# Reading a nanobody interface, edit by edit

A methionine on the target's helical surface meets all three binding loops of our starting nanobody. The target is an Hpt domain-containing protein from Maricaulis, and the sequence here may be just one domain of it.

Target: MSDWRSKPDLDDQIVSTLIAAVGSDAFVEMRGQFIDDLKNLRHAYKEEAGRGDTGSASQTAHALKGAAANIGLVRLSSLAAILEAGDTAAAVDLDTVFEAAVGCLEDAG

Starting nanobody: EVQLLESGGGLVQAGDSLRLSCAASGRTSRIYLMGWFRQAPGKEREFVAAINLIFGDTYYADSVKGRFTISRDNAKNTVYLQMNSLKPEDTAIYYCAATGSFNPPYFARGRDKLYWGQGTQVTVSS

Structure prediction before any mutation:
């Protein structure tokens, strides 16, 4: 099922694998930078989509999709894939899904 | 600080291959993206390729897709650019760049907040 609503916010196994690879201290530092970058990507997407720059918005959604997938934010990644494809109506859910994702990530580790 | 040292540039003929290396030293533990830019005479510096050092994702400019491959060796803090099927239009100074963020679009735009190497010349004769 590719419906983003059915996905969990976080895949704990991906986080555990990453911590094992880089170590707990490195993960905490990386997580902080990663959350900052996710916030910047969301902000950029909303600005680009809001002004009708669909090309830039799609590129930003692509980056958000990849970043989210890498750290196990499967629900956010699935929503970002829909935004990348140009379904900007799905953006109404972005802030809610995004904030749940960041909350899960801040609690991990 | 992070220091970047490029190597592997040179003069080759059209159709040849060449591999560039970029070794990173200094405070590299917070470097998450590395890649390559190039600047041809009379043109602006342009993005070529990037790699995420943690997750391995790669990104390419359209002009090099299918011909160039970026890769990494994290044990050596080194990234590589394998350049195949070289064309005279690939002639440029190639610069290694690095950043402490996970934002590929911002990296590709290239700006003062990136760490830069000094560059290595690649010349492709017809």
């Amino acid at each position: 099922m590719s419906d983003w609503r059915s996905k969990p916010d976080l895949d704990d196994q991906i986080v555990s694998t990453l911590i094992a690879a880089v170590g707990s201290d490195a993960f905490v530092e990386m997580r902080g930078q990663f959350i900052d970058d996710l916030k910047n990507l969301r902000h950029a997407y909303k600005e680009e989509a809001g002004r009708g720059d669909t090309g830039s918005a799609s590129q930003t959604a692509h980056a958000l999709k990849g970043a989210a997938a890498n750290i196990g934010l499967v629900r956010l990644s699935s929503l970002a894939a829909i935004l990348e494809a140009g379904d900007t109506a799905a953006a109404v859910d972005l802030d809610t899904v995004f904030e749940a994702a960041v909350g899960c990530l801040e609690d991990a580790g | 600080e992070v220091q970047l040292l490029e190597s592997g540039g040179g003069l080759v003929q059209a159709g040849d291959s060449l591999r560039l290396s970029c070794a990173a030293s200094g405070r590299t533990s917070r470097i998450y993206l590395m890649g390559w830019f190039r600047q041809a005479p009379g043109k602006e510096r342009e993005f070529v390729a990037a790699i995420n050092l943690i997750f391995g994702d790669t990104y390419y400019a359209d002009s090099v897709k299918g011909r160039f491959t970026i890769s990494r060796d994290n044990a050596k803090n080194t990234v590589y650019l394998q350049m195949n099927s070289l064309k005279p239009e690939d002639t440029a100074i190639y610069y290694c760049a690095a950043t402490g963020s996970f934002n590929p679009p911002y990296f590709a735009r290239g700006r003062d907040k990136l760490y830069w190497g000094q560059g290595t010349q690649v010349t492709v004769s017809s």

That methionine is the target's M30. Numbering runs sequentially along each chain, without an antibody numbering scheme, and the binder's loops are CDR1, CDR2 and CDR3. Every structure and every verdict on binding below is computed, not measured. Each new design is made from, and compared with, the best so far, which we call the working design.

## 1. S101D and F102V

In the binder's CDR3, S101 grazes the target's Q33 and D37. F102 rests against M30, Q33, F34 and D37, and makes a backbone hydrogen bond to D37. Is the S101D/F102V design predicted to bind worse?

Yes, far worse, and it cannot be placed reliably on the target. Aspartate may repel D37, and valine offers less surface than a ring, but we cannot separate the effects.

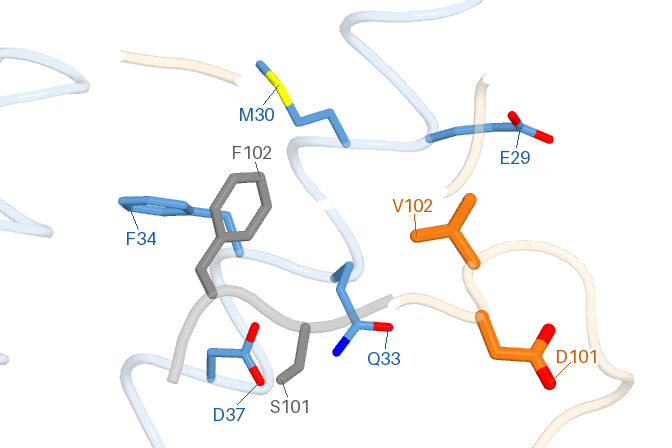
F102V and S101D near target M30, Q33, F34 and D37, with old side chains gray, new ones orange and target residues blue. Each close-up shows one of several predicted models, with close polar atoms joined by dashes; the text counts only contacts that most of the models share.

## 2. Y32F

The binder's Y32, in CDR1, lies against target M30 and Q33. Does Y32F affect predicted binding?

It seems to: binding weakens sharply, and the pose becomes uncertain. Only a hydroxyl is removed, so that group probably matters, although the contacts show no hydrogen bond to explain why.

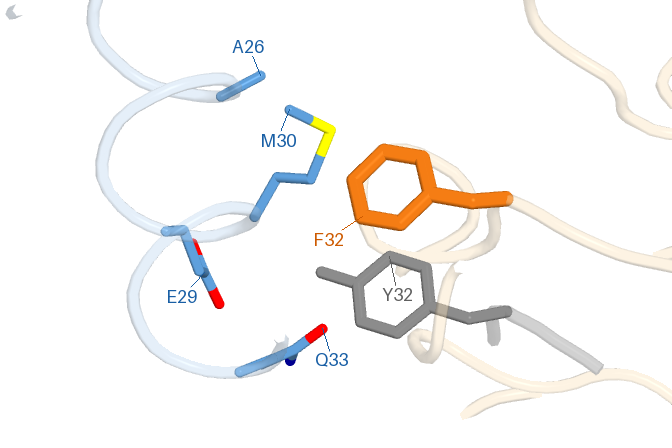
Y32F with target A26, E29, M30 and Q33.

## 3. S101N

The binder's S101, lightly touching target Q33 and D37, now changes alone. Which way, if any, does S101N move predicted binding?

Downward: it deteriorates, and no dependable pose emerges. Asparagine is uncharged but larger than serine, which suggests that room is limited here.

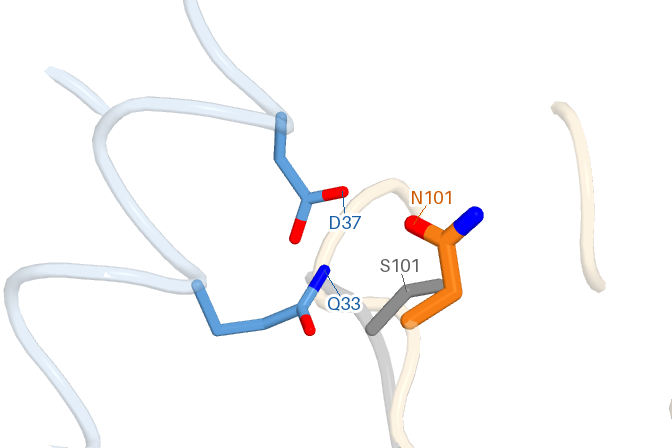
S101N beside target Q33 and D37.

## 4. F102K and N103I

Next to the binder's F102, with its patch around target M30 and F34, N103 leans on target L41. Does F102K/N103I show enhanced predicted affinity over the working design?

No, greatly diminished, with no trustworthy placement. A charged lysine seems ill suited to that largely nonpolar patch, though the isoleucine could contribute too.

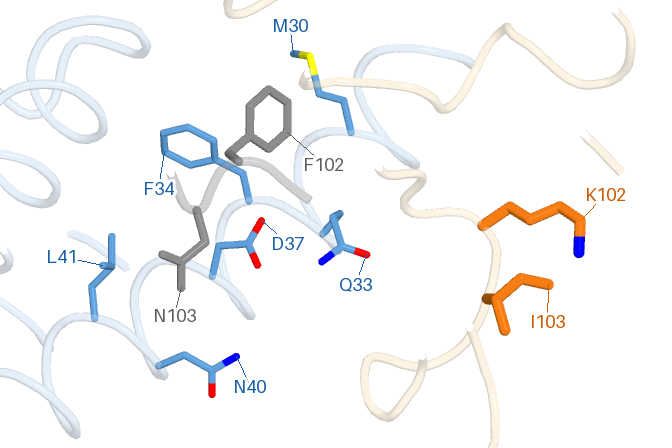
F102K and N103I with target M30, F34, D37 and L41.

## 5. R30K, I54A and S101W

The binder's R30 (CDR1) forms a salt bridge with target E29, I54 (CDR2) sits against M30, and S101 brushes Q33 and D37. What is the predicted consequence of R30K/I54A/S101W for binding?

Decline, and a steep one that leaves the pose unresolved. Lysine keeps the charge, but alanine may uncover M30 and tryptophan may crowd its neighbours. None can be singled out.

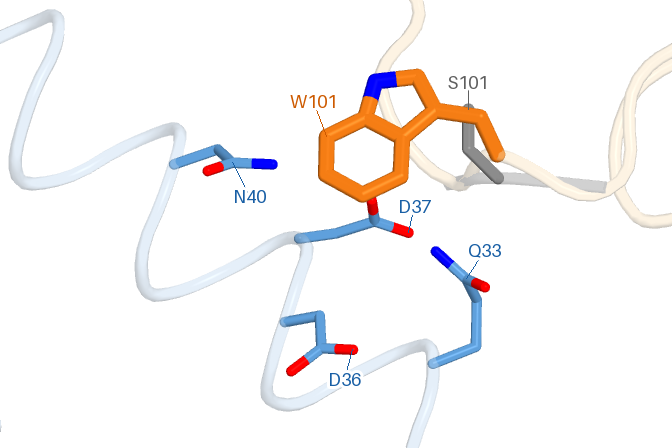
S101W near target Q33, D36, D37 and N40.

## 6. F55M, S101H and P104S

The binder's F55, in CDR2, nestles against target L18 and N70. In CDR3, S101 skims Q33 and D37, and P104 only just reaches A63. Might F55M/S101H/P104S be expected to bind more poorly?

Yes, much poorer binding is expected, with no convincing pose. Losing a flat ring, enlarging the serine and freeing a proline's backbone are all possible causes.

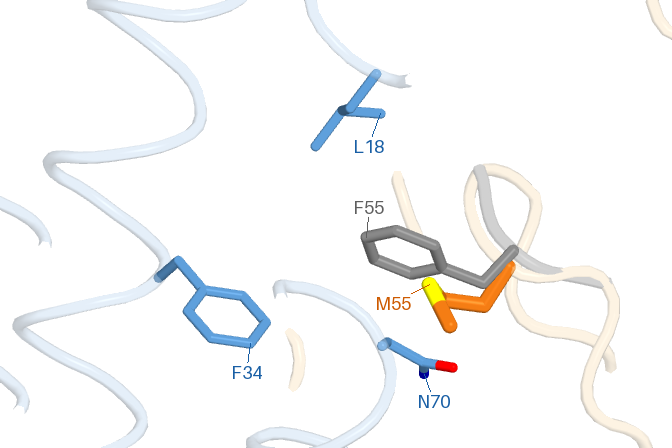
F55M with target L18, F34 and N70.

## 7. P105L

The binder's P105, in CDR3, rests on target A63. Is the P105L design predicted to bind worse?

No, far better, and it becomes the working design. L105 keeps A63 and also reaches target Q59 and T60, while binder R30 now lies closely against E29. Leucine's longer nonpolar side chain probably covers helical surface that proline cannot reach.

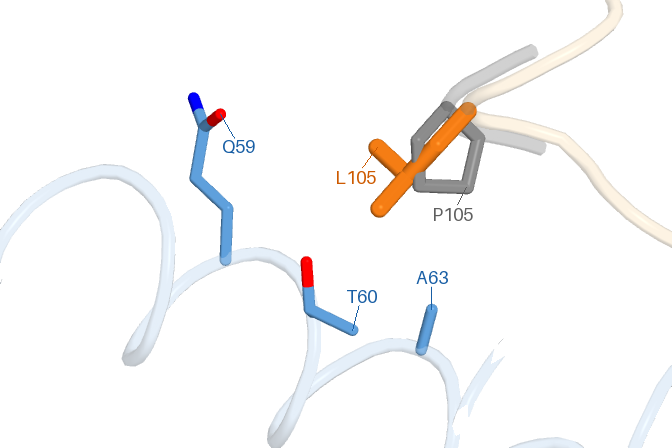
P105L against target Q59, T60 and A63.

## 8. F102I

In this working design, binder F102 contacts target M30, Q33 and F34 and keeps its backbone bond to D37. Does F102I affect predicted binding?

It seems to: binding falls steeply, and the placement is doubtful. Isoleucine is hydrophobic too, so the patch apparently needs the shape of the flat ring.

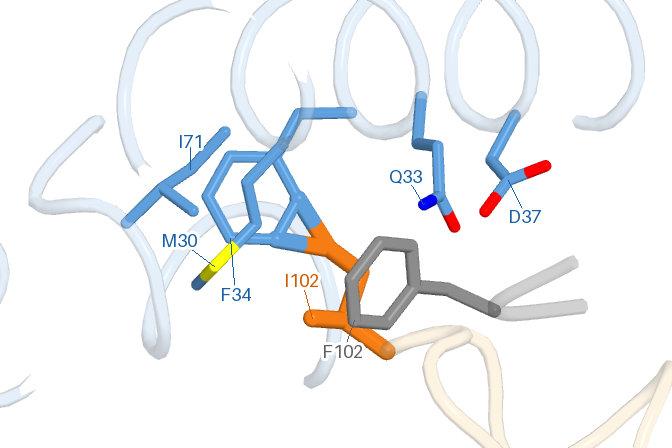
F102I among target M30, Q33, F34, D37 and I71.

## 9. G100R

The binder's G100, in CDR3, makes only glancing contact with target Q33. In which direction, if any, does G100R shift predicted binding?

In neither: it stays about level, so the edit is not kept. R100 also just brushes Q33, which suggests that its long side chain lies clear of the interface.

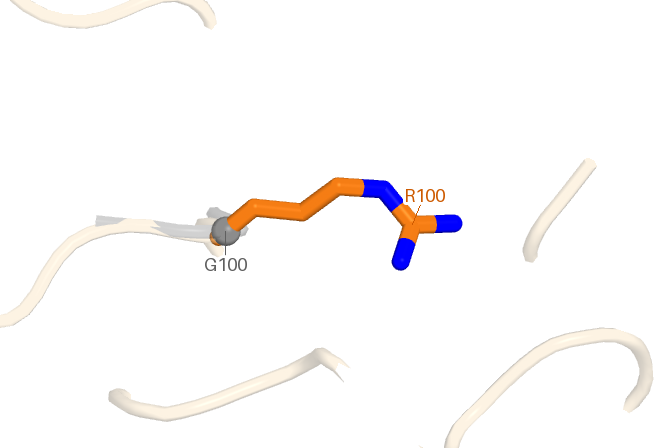
G100R, with no target residue close enough to draw.

## 10. F102Y

The binder's F102 again presents its ring to target M30, Q33 and F34. Does F102Y show enhanced predicted affinity?

No, it is much diminished, and the pose is unreliable. Adding just a hydroxyl may force a polar group into a snug, nonpolar space.

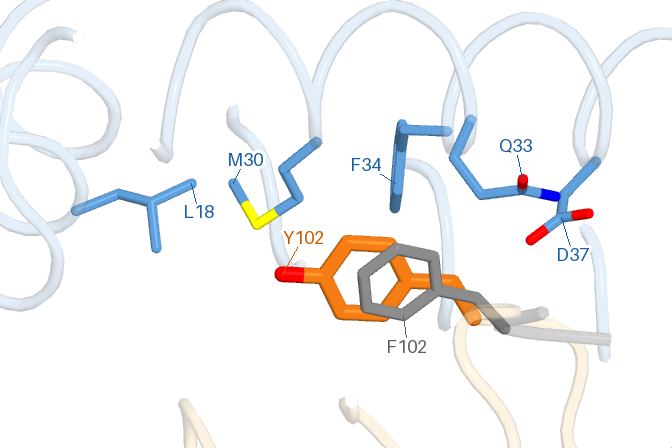
F102Y with target L18, M30, Q33, F34 and D37.

## 11. F55T and D57Q

In the binder's CDR2, F55 touches target L18 and N70, and D57 hydrogen-bonds to N70. What verdict describes the predicted effect of F55T/D57Q on binding?

Decline. The drop is large, and no clear pose remains. Threonine may fall short of L18 and glutamine may disturb the bond to N70, but neither is tested alone.

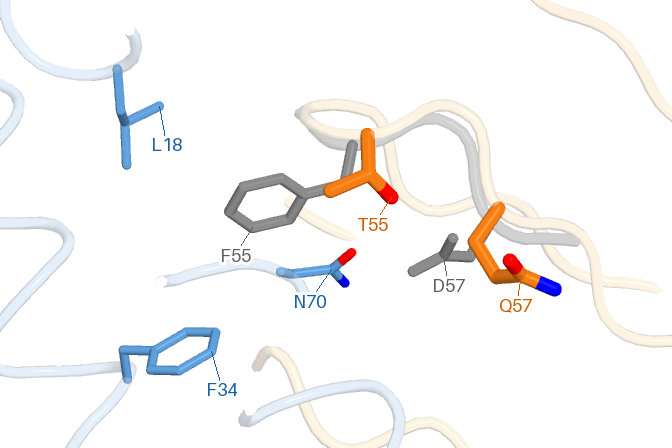
F55T and D57Q near target L18, F34 and N70.

## 12. F55Y

Here only the binder's F55, lying against target L18 and N70, changes. Might F55Y be expected to bind more poorly?

Yes, far more poorly, with its position on the target in doubt. The ring survives, so the likely trouble is fitting a hydroxyl near the nonpolar L18.

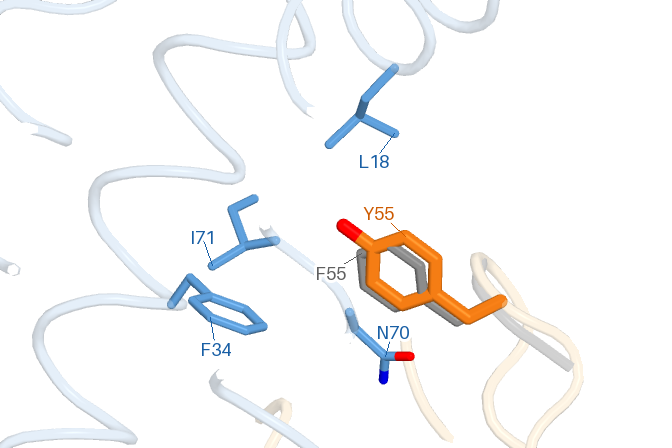
F55Y with target L18, F34, N70 and I71.

## 13. Y32L, N52K and Y106F

The binder's Y32 meets target M30 and Q33, N52 (CDR2) grazes N70, and Y106 (CDR3) leans on N40. Is Y32L/N52K/Y106F predicted to bind worse?

Yes, by a wide margin, and it finds no credible placement. Losing Y32 may be enough, given design 2, but the other edits could share the cost.

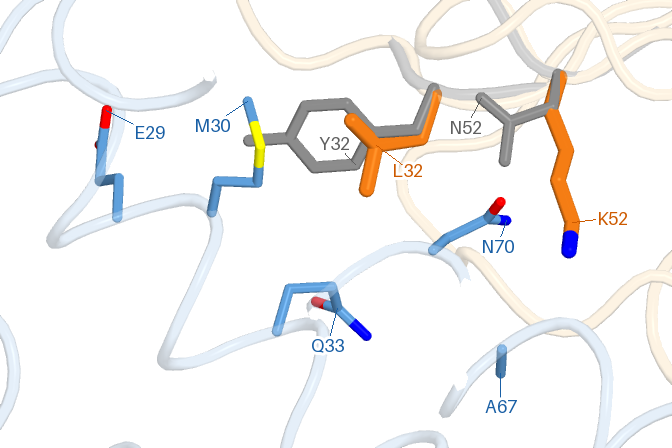
Y32L and N52K near target M30, Q33, A67 and N70.

## 14. R30K, Y32F and F102W

The binder's R30 pairs with target E29, while Y32 and F102 both contact M30 and Q33. Does R30K/Y32F/F102W affect predicted binding?

It seems to: binding weakens greatly, and the pose is unsettled. Each edit looks conservative, but Y32F was already costly alone, so we learn little about the lysine or tryptophan.

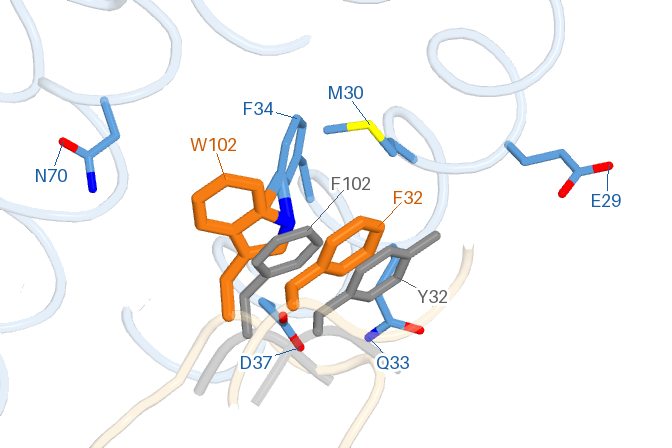
F102W and Y32F with target E29, M30, Q33, F34 and D37.

## 15. F102E and N103Y

The binder's F102 covers target M30, Q33 and F34 and bonds to D37 through the backbone, while N103 touches L41. Which way, if any, does F102E/N103Y take predicted binding?

Sharply downward, with no pose we can trust. Glutamate brings negative charge to a nonpolar patch beside D37, a plausible mismatch. The tyrosine's share is unknown.

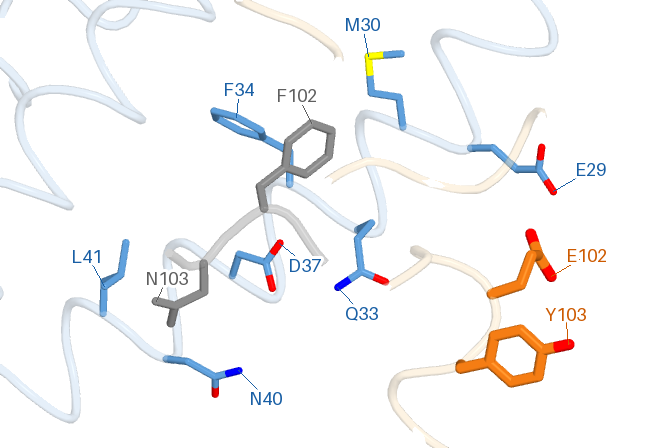
F102E and N103Y near target M30, F34, D37 and L41.

## 16. R30S, G100R and Y106S

The binder's R30 lies against target E29 in a salt bridge, G100 brushes Q33, and Y106 rests on N40. Does R30S/G100R/Y106S show enhanced predicted affinity?

Yes, enhanced, and all three edits enter the working design. S30 only grazes E29, R100 still just brushes Q33, and S106 has no lasting target contact. These contacts do not explain the gain. G100R alone made little difference, but we cannot assign credit within the combination.

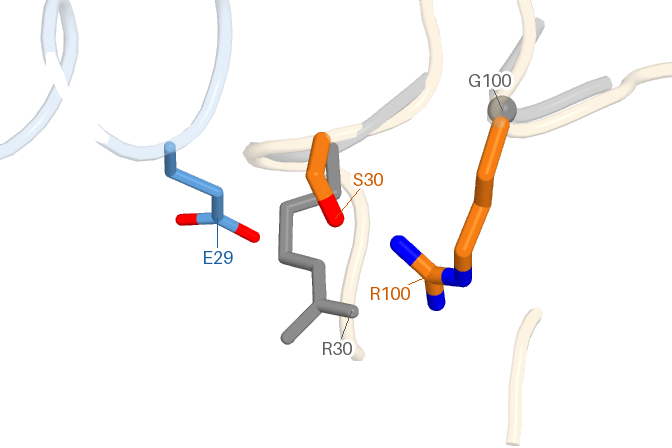
R30S and G100R, with target E29.

## 17. T99A and D112I

Neither T99 nor D112, both in the binder's CDR3, touches the target consistently. What is the predicted consequence of T99A/D112I for binding?

Improvement, so both edits are kept. Neither new residue makes steady contact either. They may help shape the loop, but that is a guess the contacts cannot confirm.

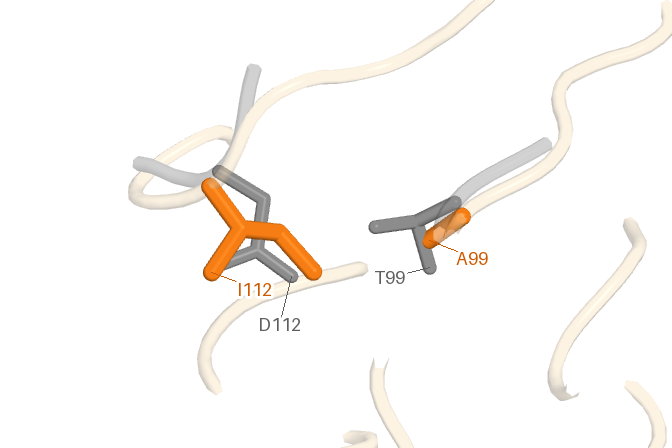
T99A and D112I, with no target residue near enough to draw.

## The resulting design

Design 17 is the best overall, carrying R30S, T99A, G100R, P105L, Y106S and D112I. It is predicted to bind far better than the start, and its interface is modelled with confidence.

Final nanobody: EVQLLESGGGLVQAGDSLRLSCAASGRTSSIYLMGWFRQAPGKEREFVAAINLIFGDTYYADSVKGRFTISRDNAKNTVYLQMNSLKPEDTAIYYCAAARSFNPLSFARGRIKLYWGQGTQVTVSS

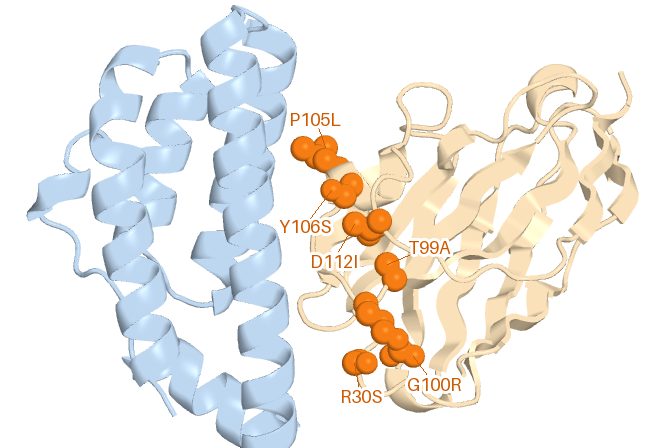
The whole final complex, with the target pale blue, the binder pale orange and side chains that differ from the start as orange spheres.

## What this target wants

The predictions favor a closely fitted core: binder F102 against target M30, Q33 and F34, with its backbone bond to D37; Y32 against M30 and Q33; and F55 against L18 and N70. The exact ring seems to matter, since exchanging phenylalanine and tyrosine at any of these positions is very costly.

They also favor leucine at binder position 105, spanning target Q59, T60 and A63, and a small serine at 101, which hydrogen-bonds to D37 in the final model.

Around this core, binder I54 covers target M30, D57 bonds to N70, and N103 lies against D37 and L41. Binder R109 forms a salt bridge with E48 and a hydrogen bond to Q59. None of these four is edited alone, so their individual worth is uncertain.

The predictions argue against enlarging binder S101 or replacing F102, F55 or Y32, even conservatively. They leave more freedom at the edges, where the salt bridge to target E29 and the contact with N40 appear dispensable, and at CDR3 positions that touch the target little or not at all.